Engineer: The target is a DUF3024 domain-containing protein from Vibrio: MPSEIEIQRIKRRAEQLCHWRNENVSAELGKACFDIQAQQFVFYKTAFAVDSIHCQRDIEVAKLHYEPTGKQWHLFIRSNDNDINRDVEWQAHITHPMHVDALSLLSVIERDQDEYIWG

The starting nanobody, numbered sequentially along the chain, is: QVQLVESVGGLVQPGDSLRLSCAASGPFFSMYSFAWFRQVPGKEREFVSHINRAGFATYADSVEGRFTISRDSAKRTVYLQMNTLAPEDTAAYYCAARLRRIRLPRSENAYTSWGQGTLVTVSS

The predicted pose of the binder on its target:
Amino acid sequence: MPSEIEIQRIKRRAEQLCHWRNENVSAELGKACFDIQAQQFVFYKTAFAVDSIHCQRDIEVAKLHYEPTGKQWHLFIRSNDNDINRDVEWQAHITHPMHVDALSLLSVIERDQDEYIWG
Amino acid sequence: QVQLVESVGGLVQPGDSLRLSCAASGPFFSMYSFAWFRQVPGKEREFVSHINRAGFATYADSVEGRFTISRDSAKRTVYLQMNTLAPEDTAAYYCAARLRRIRLPRSENAYTSWGQGTLVTVSS
């Protein structure tokens, strides 16, 4: 399991990531947020549903999951992008599915160069 | 609907540089990501570069290090700076835009708006 110190480092970097995105990317693309759930970091954006401007919905877009057997982090992305009203279906990130250092995967989430995450 | 108009290309010598621009008219420039594709006559259209909504770029292997994509929200324009041009870069260059993730950004099928293309010829 990751140490409390490691978890706090990841949390701090995730906070910086979301703050940067909310300052530098149009709010119409949704506000970036994350939650910590059972040694997972789940990233989401707050956006309106496609068929309603009055229905605001948190859309899960990426997940960092710690795998204790391999002692490494896995990066998952949403596979069902076209149906934001359904529960998320996760798939491994196409080009960066795992890394021993979660901060490397946070950089992938932040840059999102191929738009696999934030849409 | 966004409309895209590429700048006039040109005829250049090997080793030269050329900068293409793509003017995007219509609302919501900041909500689009953009790409450049190119096509040699008789061949399929190929991916050149993509820039996401946050300004981070990716490139095809054949142009990485030589080409730079950028976007300017104030001018509502996308650029392709092409350095160290070679005869194999001769092609029609197309600007493309997408609002939503439909397919991977390197696939032409991911893009819903296209410019008419502009010819770049590099002498052999």
């Amino acid at each position: 399991m990751p140490s409390e110190i490691e978890i706090q480092r990841i949390k701090r970097r995730a906070e910086q990531l979301c703050h940067w995105r909310n300052e530098n990317v149009s709010a119409e693309l949704g506000k970036a947020c994350f939650d910590i759930q059972a040694q997972q970091f789940v990233f989401y954006k707050t956006a309106f549903a496609v068929d309603s401007i009055h229905c605001q919905r948190d859309i899960e877009v990426a997940k960092l999951h710690y795998e204790p057997t391999g002692k490494q982090w896995h990066l998952f992305i949403r596979s069902n992008d076209n149906d934001i009203n359904r529960d998320v279906e996760w798939q491994a990130h196409i080009t960066h599915p795992m890394h021993v250092d979660a901060l490397s995967l946070l950089s992938v989430i932040e840059r999102d160069q191929d738009e696999y995450i934030w849409g | 609907q966004v409309q895209l108009v590429e700048s006039v290309g040109g005829l250049v010598q090997p080793g030269d540089s050329l900068r293409l621009s793509c003017a995007a008219s219509g609302p919501f420039f900041s909500m689009y990501s953009f790409a450049w594709f190119r096509q040699v006559p008789g061949k399929e259209r190929e991916f050149v570069s993509h820039i996401n909504r946050a300004g981070f770029a990716t490139y095809a292997d054949s142009v990485e290090g030589r080409f730079t994509i950028s976007r300017d929200s104030a001018k509502r324009t996308v650029y392709l700076q092409m350095n160290t041009l070679a005869p194999e870069d001769t092609a029609a260059y197309y600007c493309a835009a997408r609002l939503r993730r439909i397919r991977l950004p390197r696939s032409e099928n991911a893009y819903t708006s296209w410019g008419q293309g502009t010819l770049v010829t590099v002498s052999s």

Analyst: Every structure and binding effect here comes from prediction, not laboratory measurement.

Engineer: Tell me whether changing the binder's arginine 100 to phenylalanine affects binding.

Analyst: It seems to: predicted binding weakens, so the starting design remains the incumbent. Arg100, in CDR3, has no steady target contact, yet the variant cannot be placed confidently. The contacts don't explain this.

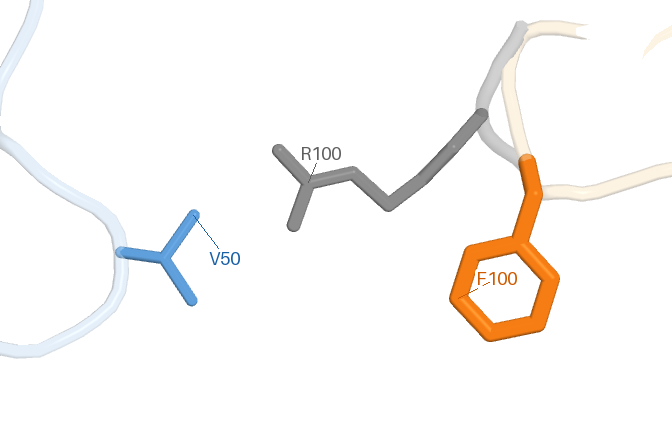
Arginine 100 to phenylalanine near target Val50, with the old side chain gray, the new orange and target residues blue. Each close-up shows one of several predicted models, with close polar atoms joined by dashes; the discussion ignores those that don't recur across predictions.

Engineer: Does the alanine 57 to proline variant hold on more tightly?

Analyst: Seemingly not; its modelled grip stays similar, and the incumbent stands. Both residues hydrogen-bond from the CDR2 backbone to target Gln113, which may be why the side chain matters little here.

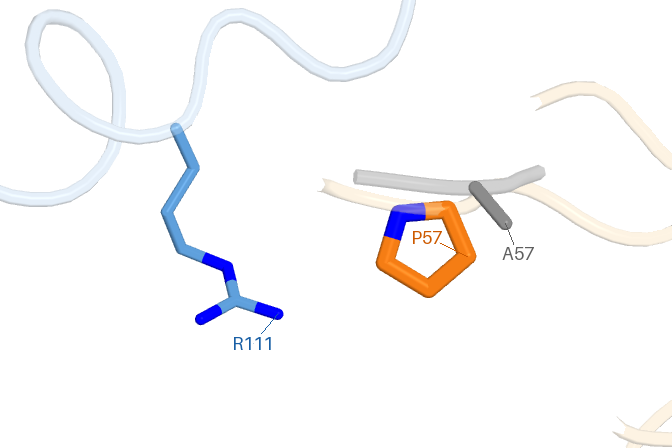
Alanine 57 to proline near target Arg111.

Engineer: Tell me if alanine 54 to valine compromises binding.

Analyst: Yes, severely, by prediction. Ala54 in CDR2 rests against target Trp20, while valine yields no reliable complex. The fit probably leaves no room for two extra methyl groups.

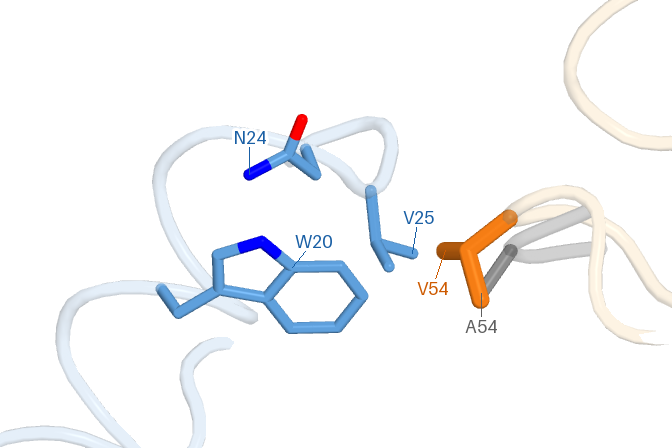
Alanine 54 to valine near target Trp20, Asn24 and Val25.

Engineer: Do methionine 31 to arginine and asparagine 52 to histidine together affect binding?

Analyst: They seem to: computed binding weakens sharply. Met31 in CDR1 lies against target Glu28. Asn52 in CDR2 hydrogen-bonds to the target backbone at Arg111 and Asp112 and touches Glu115. The variant's position is uncertain, and either replacement could be responsible.

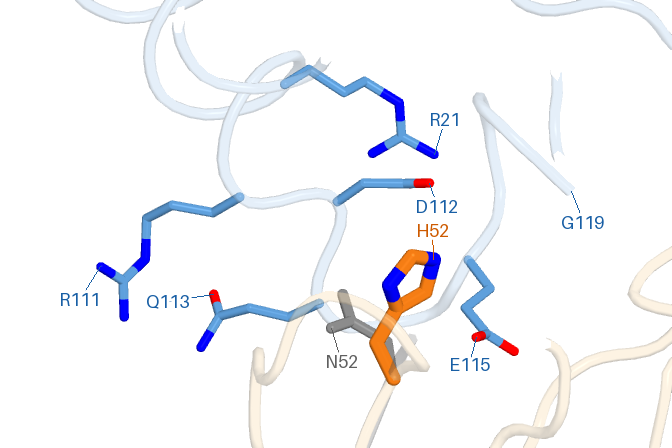
Asparagine 52 to histidine, overlaid on the incumbent's pose, near target Arg111, Asp112 and Glu115.

Engineer: Does the phenylalanine 56 to glutamate variant grip more tightly?

Analyst: Seemingly not; its predicted grip loosens greatly, leaving no dependable pose. Phe56 in CDR2 sits against target Trp20 and Arg111. An aromatic ring suits both neighbors, and a carboxylate presumably cannot replace that broad surface.

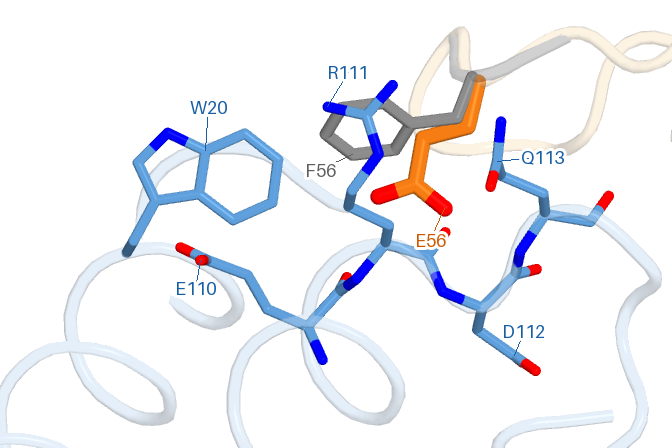
Phenylalanine 56 to glutamate, overlaid on the incumbent's pose, near target Trp20 and Arg111.

Engineer: Tell me if asparagine 52 to histidine with alanine 57 to histidine compromises binding.

Analyst: Yes, predicted binding suffers badly, and no clear arrangement emerges. The incumbent uses these positions to hydrogen-bond along target Arg111 to Gln113. Histidine may be too bulky at 52, though it never appears alone.

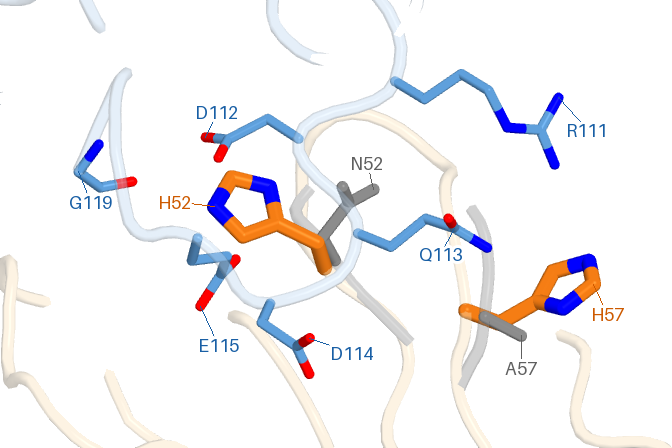
Histidines at 52 and 57, overlaid on the incumbent's pose, near target Arg111, Asp112 and Gln113.

Engineer: Does phenylalanine 56 to glutamate plus arginine 101 to isoleucine affect binding?

Analyst: It seems to: modelled binding falls steeply, without a credible pose. Arg101 in CDR3 contacts target Asp81 and Tyr116, hydrogen-bonding to the latter's backbone. Glu56 alone is already very damaging, so isoleucine's effect stays unknown.

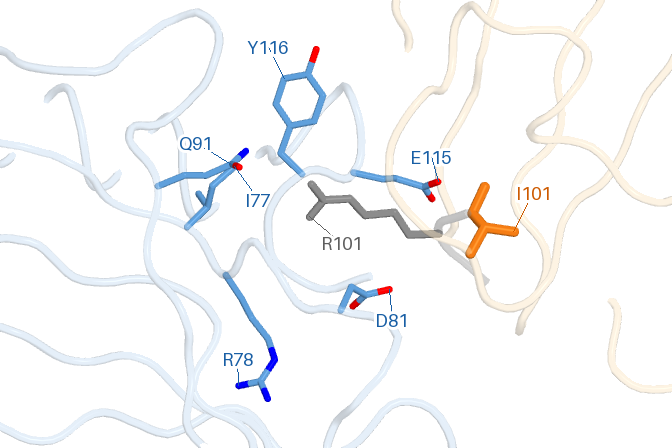
Arginine 101 to isoleucine, overlaid on the incumbent's pose, near target Asp81 and Tyr116.

Engineer: With phenylalanine 56 to leucine and leucine 104 to alanine, is the hold tighter?

Analyst: Seemingly not; the predicted hold is far looser and the placement uncertain. Both replacements shrink nonpolar side chains, one facing target Trp20 and Arg111, the other, in CDR3, facing Tyr116. Lost packing at either could explain it.

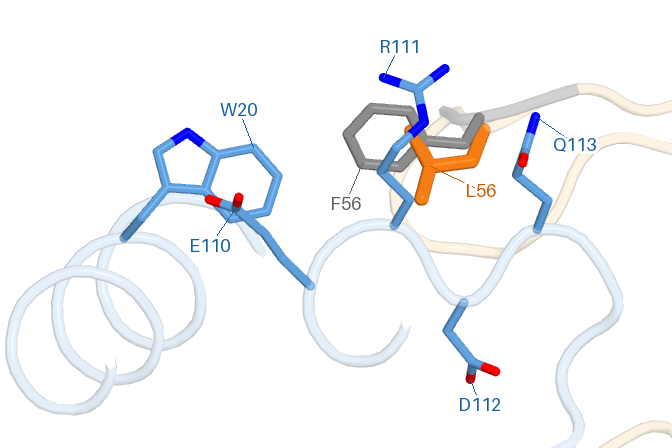
Phenylalanine 56 to leucine, overlaid on the incumbent's pose, near target Trp20 and Arg111.

Engineer: Tell me if serine 33 to asparagine with arginine 100 to isoleucine compromises binding.

Analyst: Yes, heavily, in the predictions, which settle on no pose. Ser33 in CDR1 hydrogen-bonds to target Glu115, and longer asparagine may not fit. But replacing Arg100 hurts in the earlier design too, so blame is unclear.

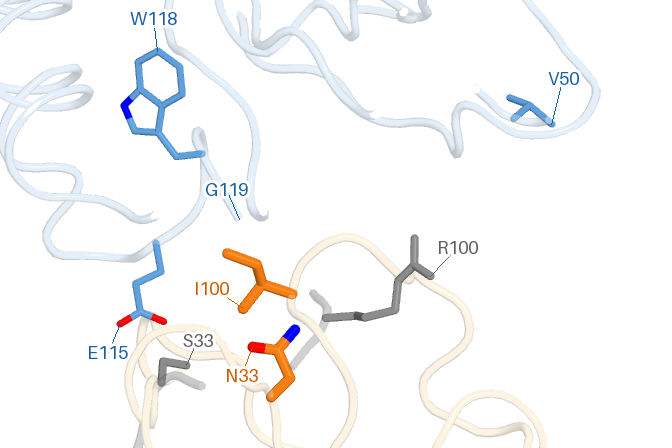
Serine 33 to asparagine and arginine 100 to isoleucine near target Val50 and Glu115.

Engineer: Do methionine 31 to leucine, threonine 58 to serine and arginine 98 to tyrosine affect binding?

Analyst: They seem to: computed binding weakens. In the incumbent, Met31 touches target Glu28, Thr58 in CDR2 touches Gln113, and Arg98 in CDR3 forms a salt bridge with Glu115. Without a trustworthy variant structure, I can't single one out.

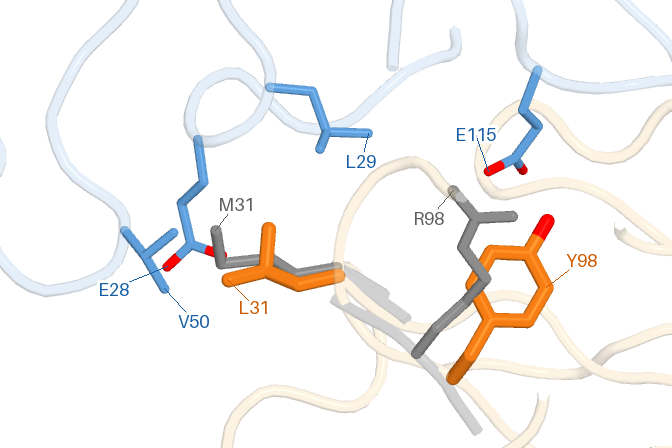
Methionine 31 to leucine and arginine 98 to tyrosine near target Glu28, Leu29 and Glu115.

Engineer: Do serine 30 to alanine, asparagine 52 to leucine and arginine 100 to lysine tighten the grip?

Analyst: Seemingly not; the modelled grip is much looser, with no convincing pose. Ser30 in CDR1 only grazes target Ser26 and Leu29, and Arg100 has no steady partner. Leucine cannot make Asn52's side-chain hydrogen bonds, a plausible but unisolated cause.

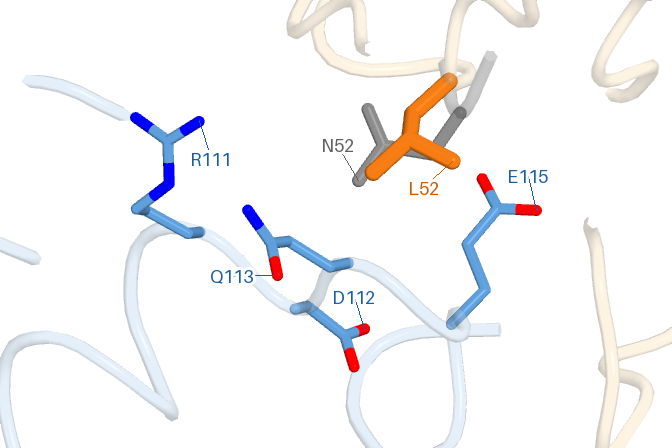
Asparagine 52 to leucine near target Arg111, Asp112 and Glu115.

Engineer: Tell me if arginine 98 to tyrosine, arginine 103 to asparagine and proline 105 to tyrosine compromise binding.

Analyst: They don't; they strengthen predicted binding, and this design becomes the incumbent. All lie in CDR3. Tyr98 trades the salt bridge with target Glu115 for a hydrogen bond and packing. Tyr105 covers target Gln113 and Asp114, where proline reaches only Asp114. Position 103 stays without steady contact.

Elsewhere, Phe56 gains packing with target Glu110 and a backbone hydrogen bond to Gln113, and Arg101 bonds to Asp114's backbone. Ala57 loses its bond to Gln113, while His50 and Leu104 lose packing against Glu115 and Tyr116, respectively. The tyrosines may help, but credit belongs to the set.

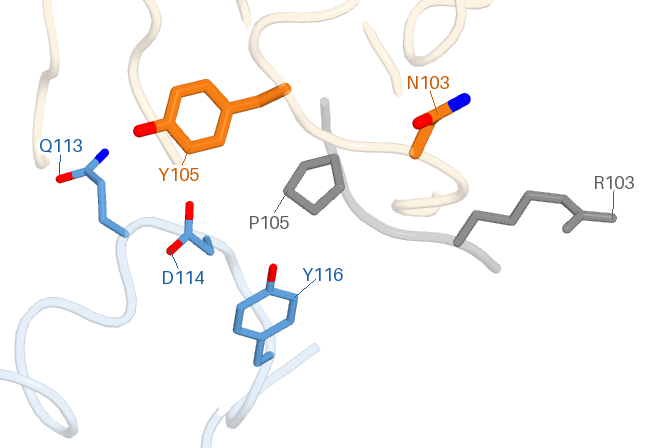
Proline 105 to tyrosine and arginine 103 to asparagine near target Gln113, Asp114 and Tyr116.

Engineer: Do phenylalanine 28 to tryptophan, threonine 58 to phenylalanine and tyrosine 98 to phenylalanine affect binding?

Analyst: They seem to: predicted binding drops drastically, and the pose becomes unreliable. Phe28 in CDR1 merely brushes target Glu28. A ring at 58 might crowd target Gln113, and Phe98 lacks the hydroxyl for bonding to Glu115. These effects can't be separated.

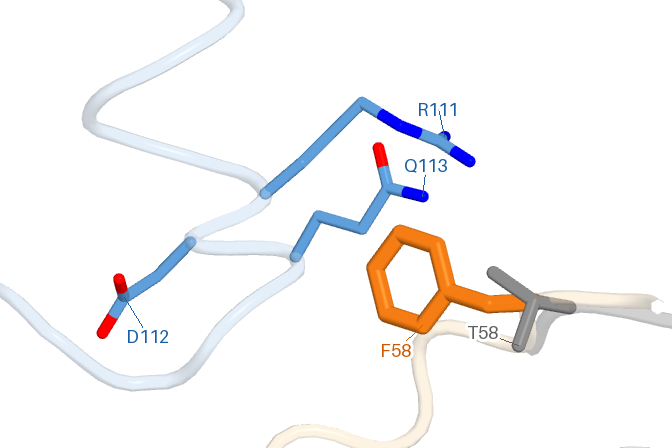
Threonine 58 to phenylalanine near target Arg111, Asp112 and Gln113.

Engineer: Does the tyrosine 105 to alanine variant hold on more tightly?

Analyst: Seemingly not; its computed grip loosens enormously, with no assured placement. This lone replacement suggests that the ring's coverage of target Gln113 and Asp114 matters, and a methyl group can't supply it.

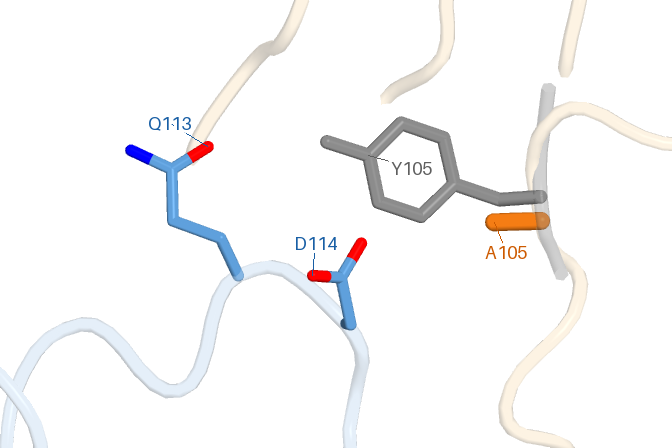
Tyrosine 105 to alanine near target Gln113 and Asp114.

Engineer: Tell me if threonine 58 to serine compromises binding.

Analyst: It doesn't; it strengthens modelled binding, giving a new incumbent. Both residues lie against target Gln113, so the contacts show no cause, though losing a methyl may ease the fit. Ser58 and Tyr98 also appear in the weaker design containing Leu31, which casts suspicion on that leucine, although the backgrounds differ.

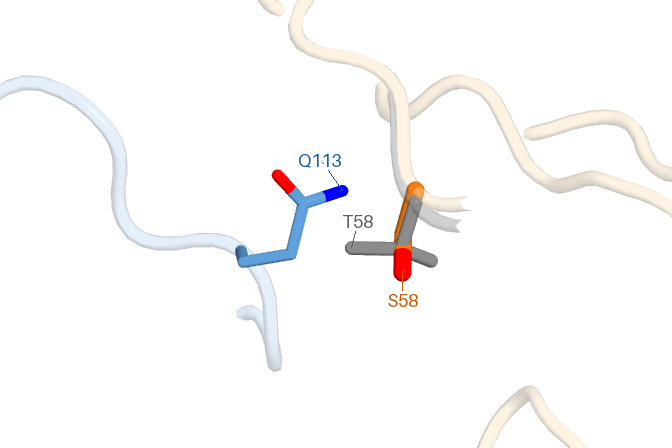
Threonine 58 to serine beside target Gln113.

Engineer: Do phenylalanine 28 to serine and leucine 99 to aspartate affect binding?

Analyst: They seem to: predicted binding improves, and both carry forward. Position 28 still only skims target Glu28, position 99 in CDR3 has no steady contact either way, and Arg101 loses its bond to target Asp114's backbone. The contacts leave the gain unexplained.

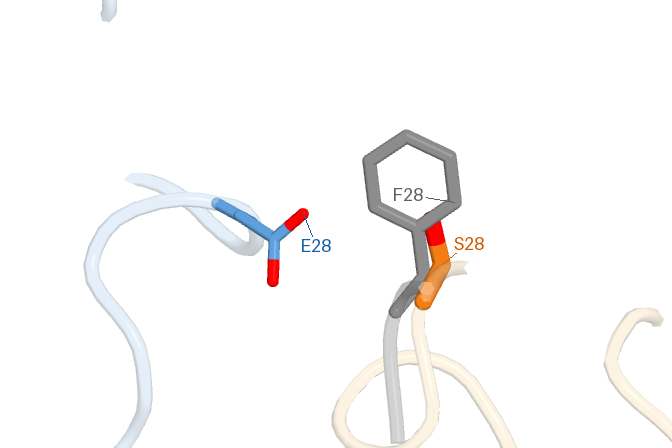
Phenylalanine 28 to serine near target Glu28.

Engineer: With arginine 53 to glutamate and leucine 104 to isoleucine, is the grip tighter?

Analyst: Seemingly not; the predicted grip is far weaker and the pose unresolved. Arg53 in CDR2 touches target Leu29, forms a salt bridge and a backbone hydrogen bond with Glu115, and bonds to Gly119's backbone. Leu104 hardly reaches target Tyr116. Repulsion from Glu115 is the likelier cause, though it isn't isolated.

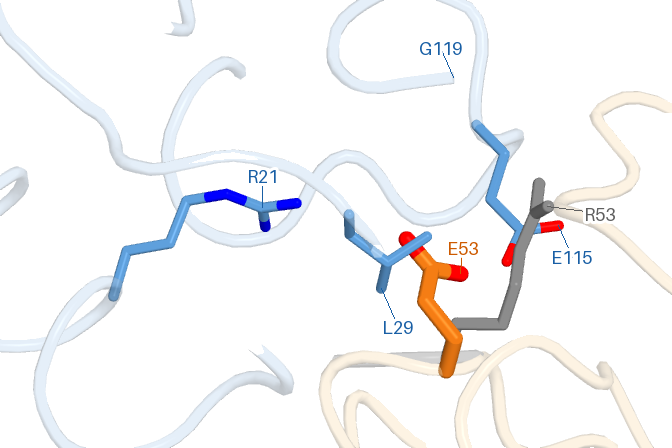
Arginine 53 to glutamate, overlaid on the incumbent's pose, near target Leu29, Glu115 and Gly119.

Engineer: Which design is best overall?

Analyst: The incumbent, carrying Ser28, Ser58, Tyr98, Asp99, Asn103 and Tyr105. It has a confidently modelled interface and is predicted to bind far better than the start: QVQLVESVGGLVQPGDSLRLSCAASGPSFSMYSFAWFRQVPGKEREFVSHINRAGFASYADSVEGRFTISRDSAKRTVYLQMNTLAPEDTAAYYCAAYDRRINLYRSENAYTSWGQGTLVTVSS

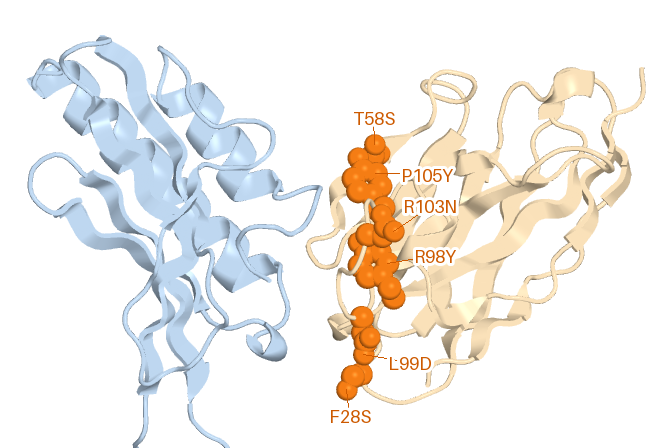
The final complex, with the target pale blue, the binder pale orange and changed side chains as orange spheres.

Engineer: What does this target want from a binder?

Analyst: The predictions favor surrounding target Glu115 with hydrogen-bonding partners, here Ser33 and Tyr98, and the positive Arg53. They favor Asn52's compact amide against the backbone of target Arg111 and Asp112, and aromatic rings at 56, against Trp20 and Arg111, and at 105, over Gln113 and Asp114. Small side chains suit 54 and 58. Binder Met31 and Arg101 add packing against target Glu28 and Tyr116, respectively.

They disfavor valine at 54, glutamate at 56, alanine at 105 and phenylalanine at 100, despite that position's lack of steady contact. Replacing Asn52 or reversing Arg53's charge also looks risky, though that evidence comes only from combined replacements.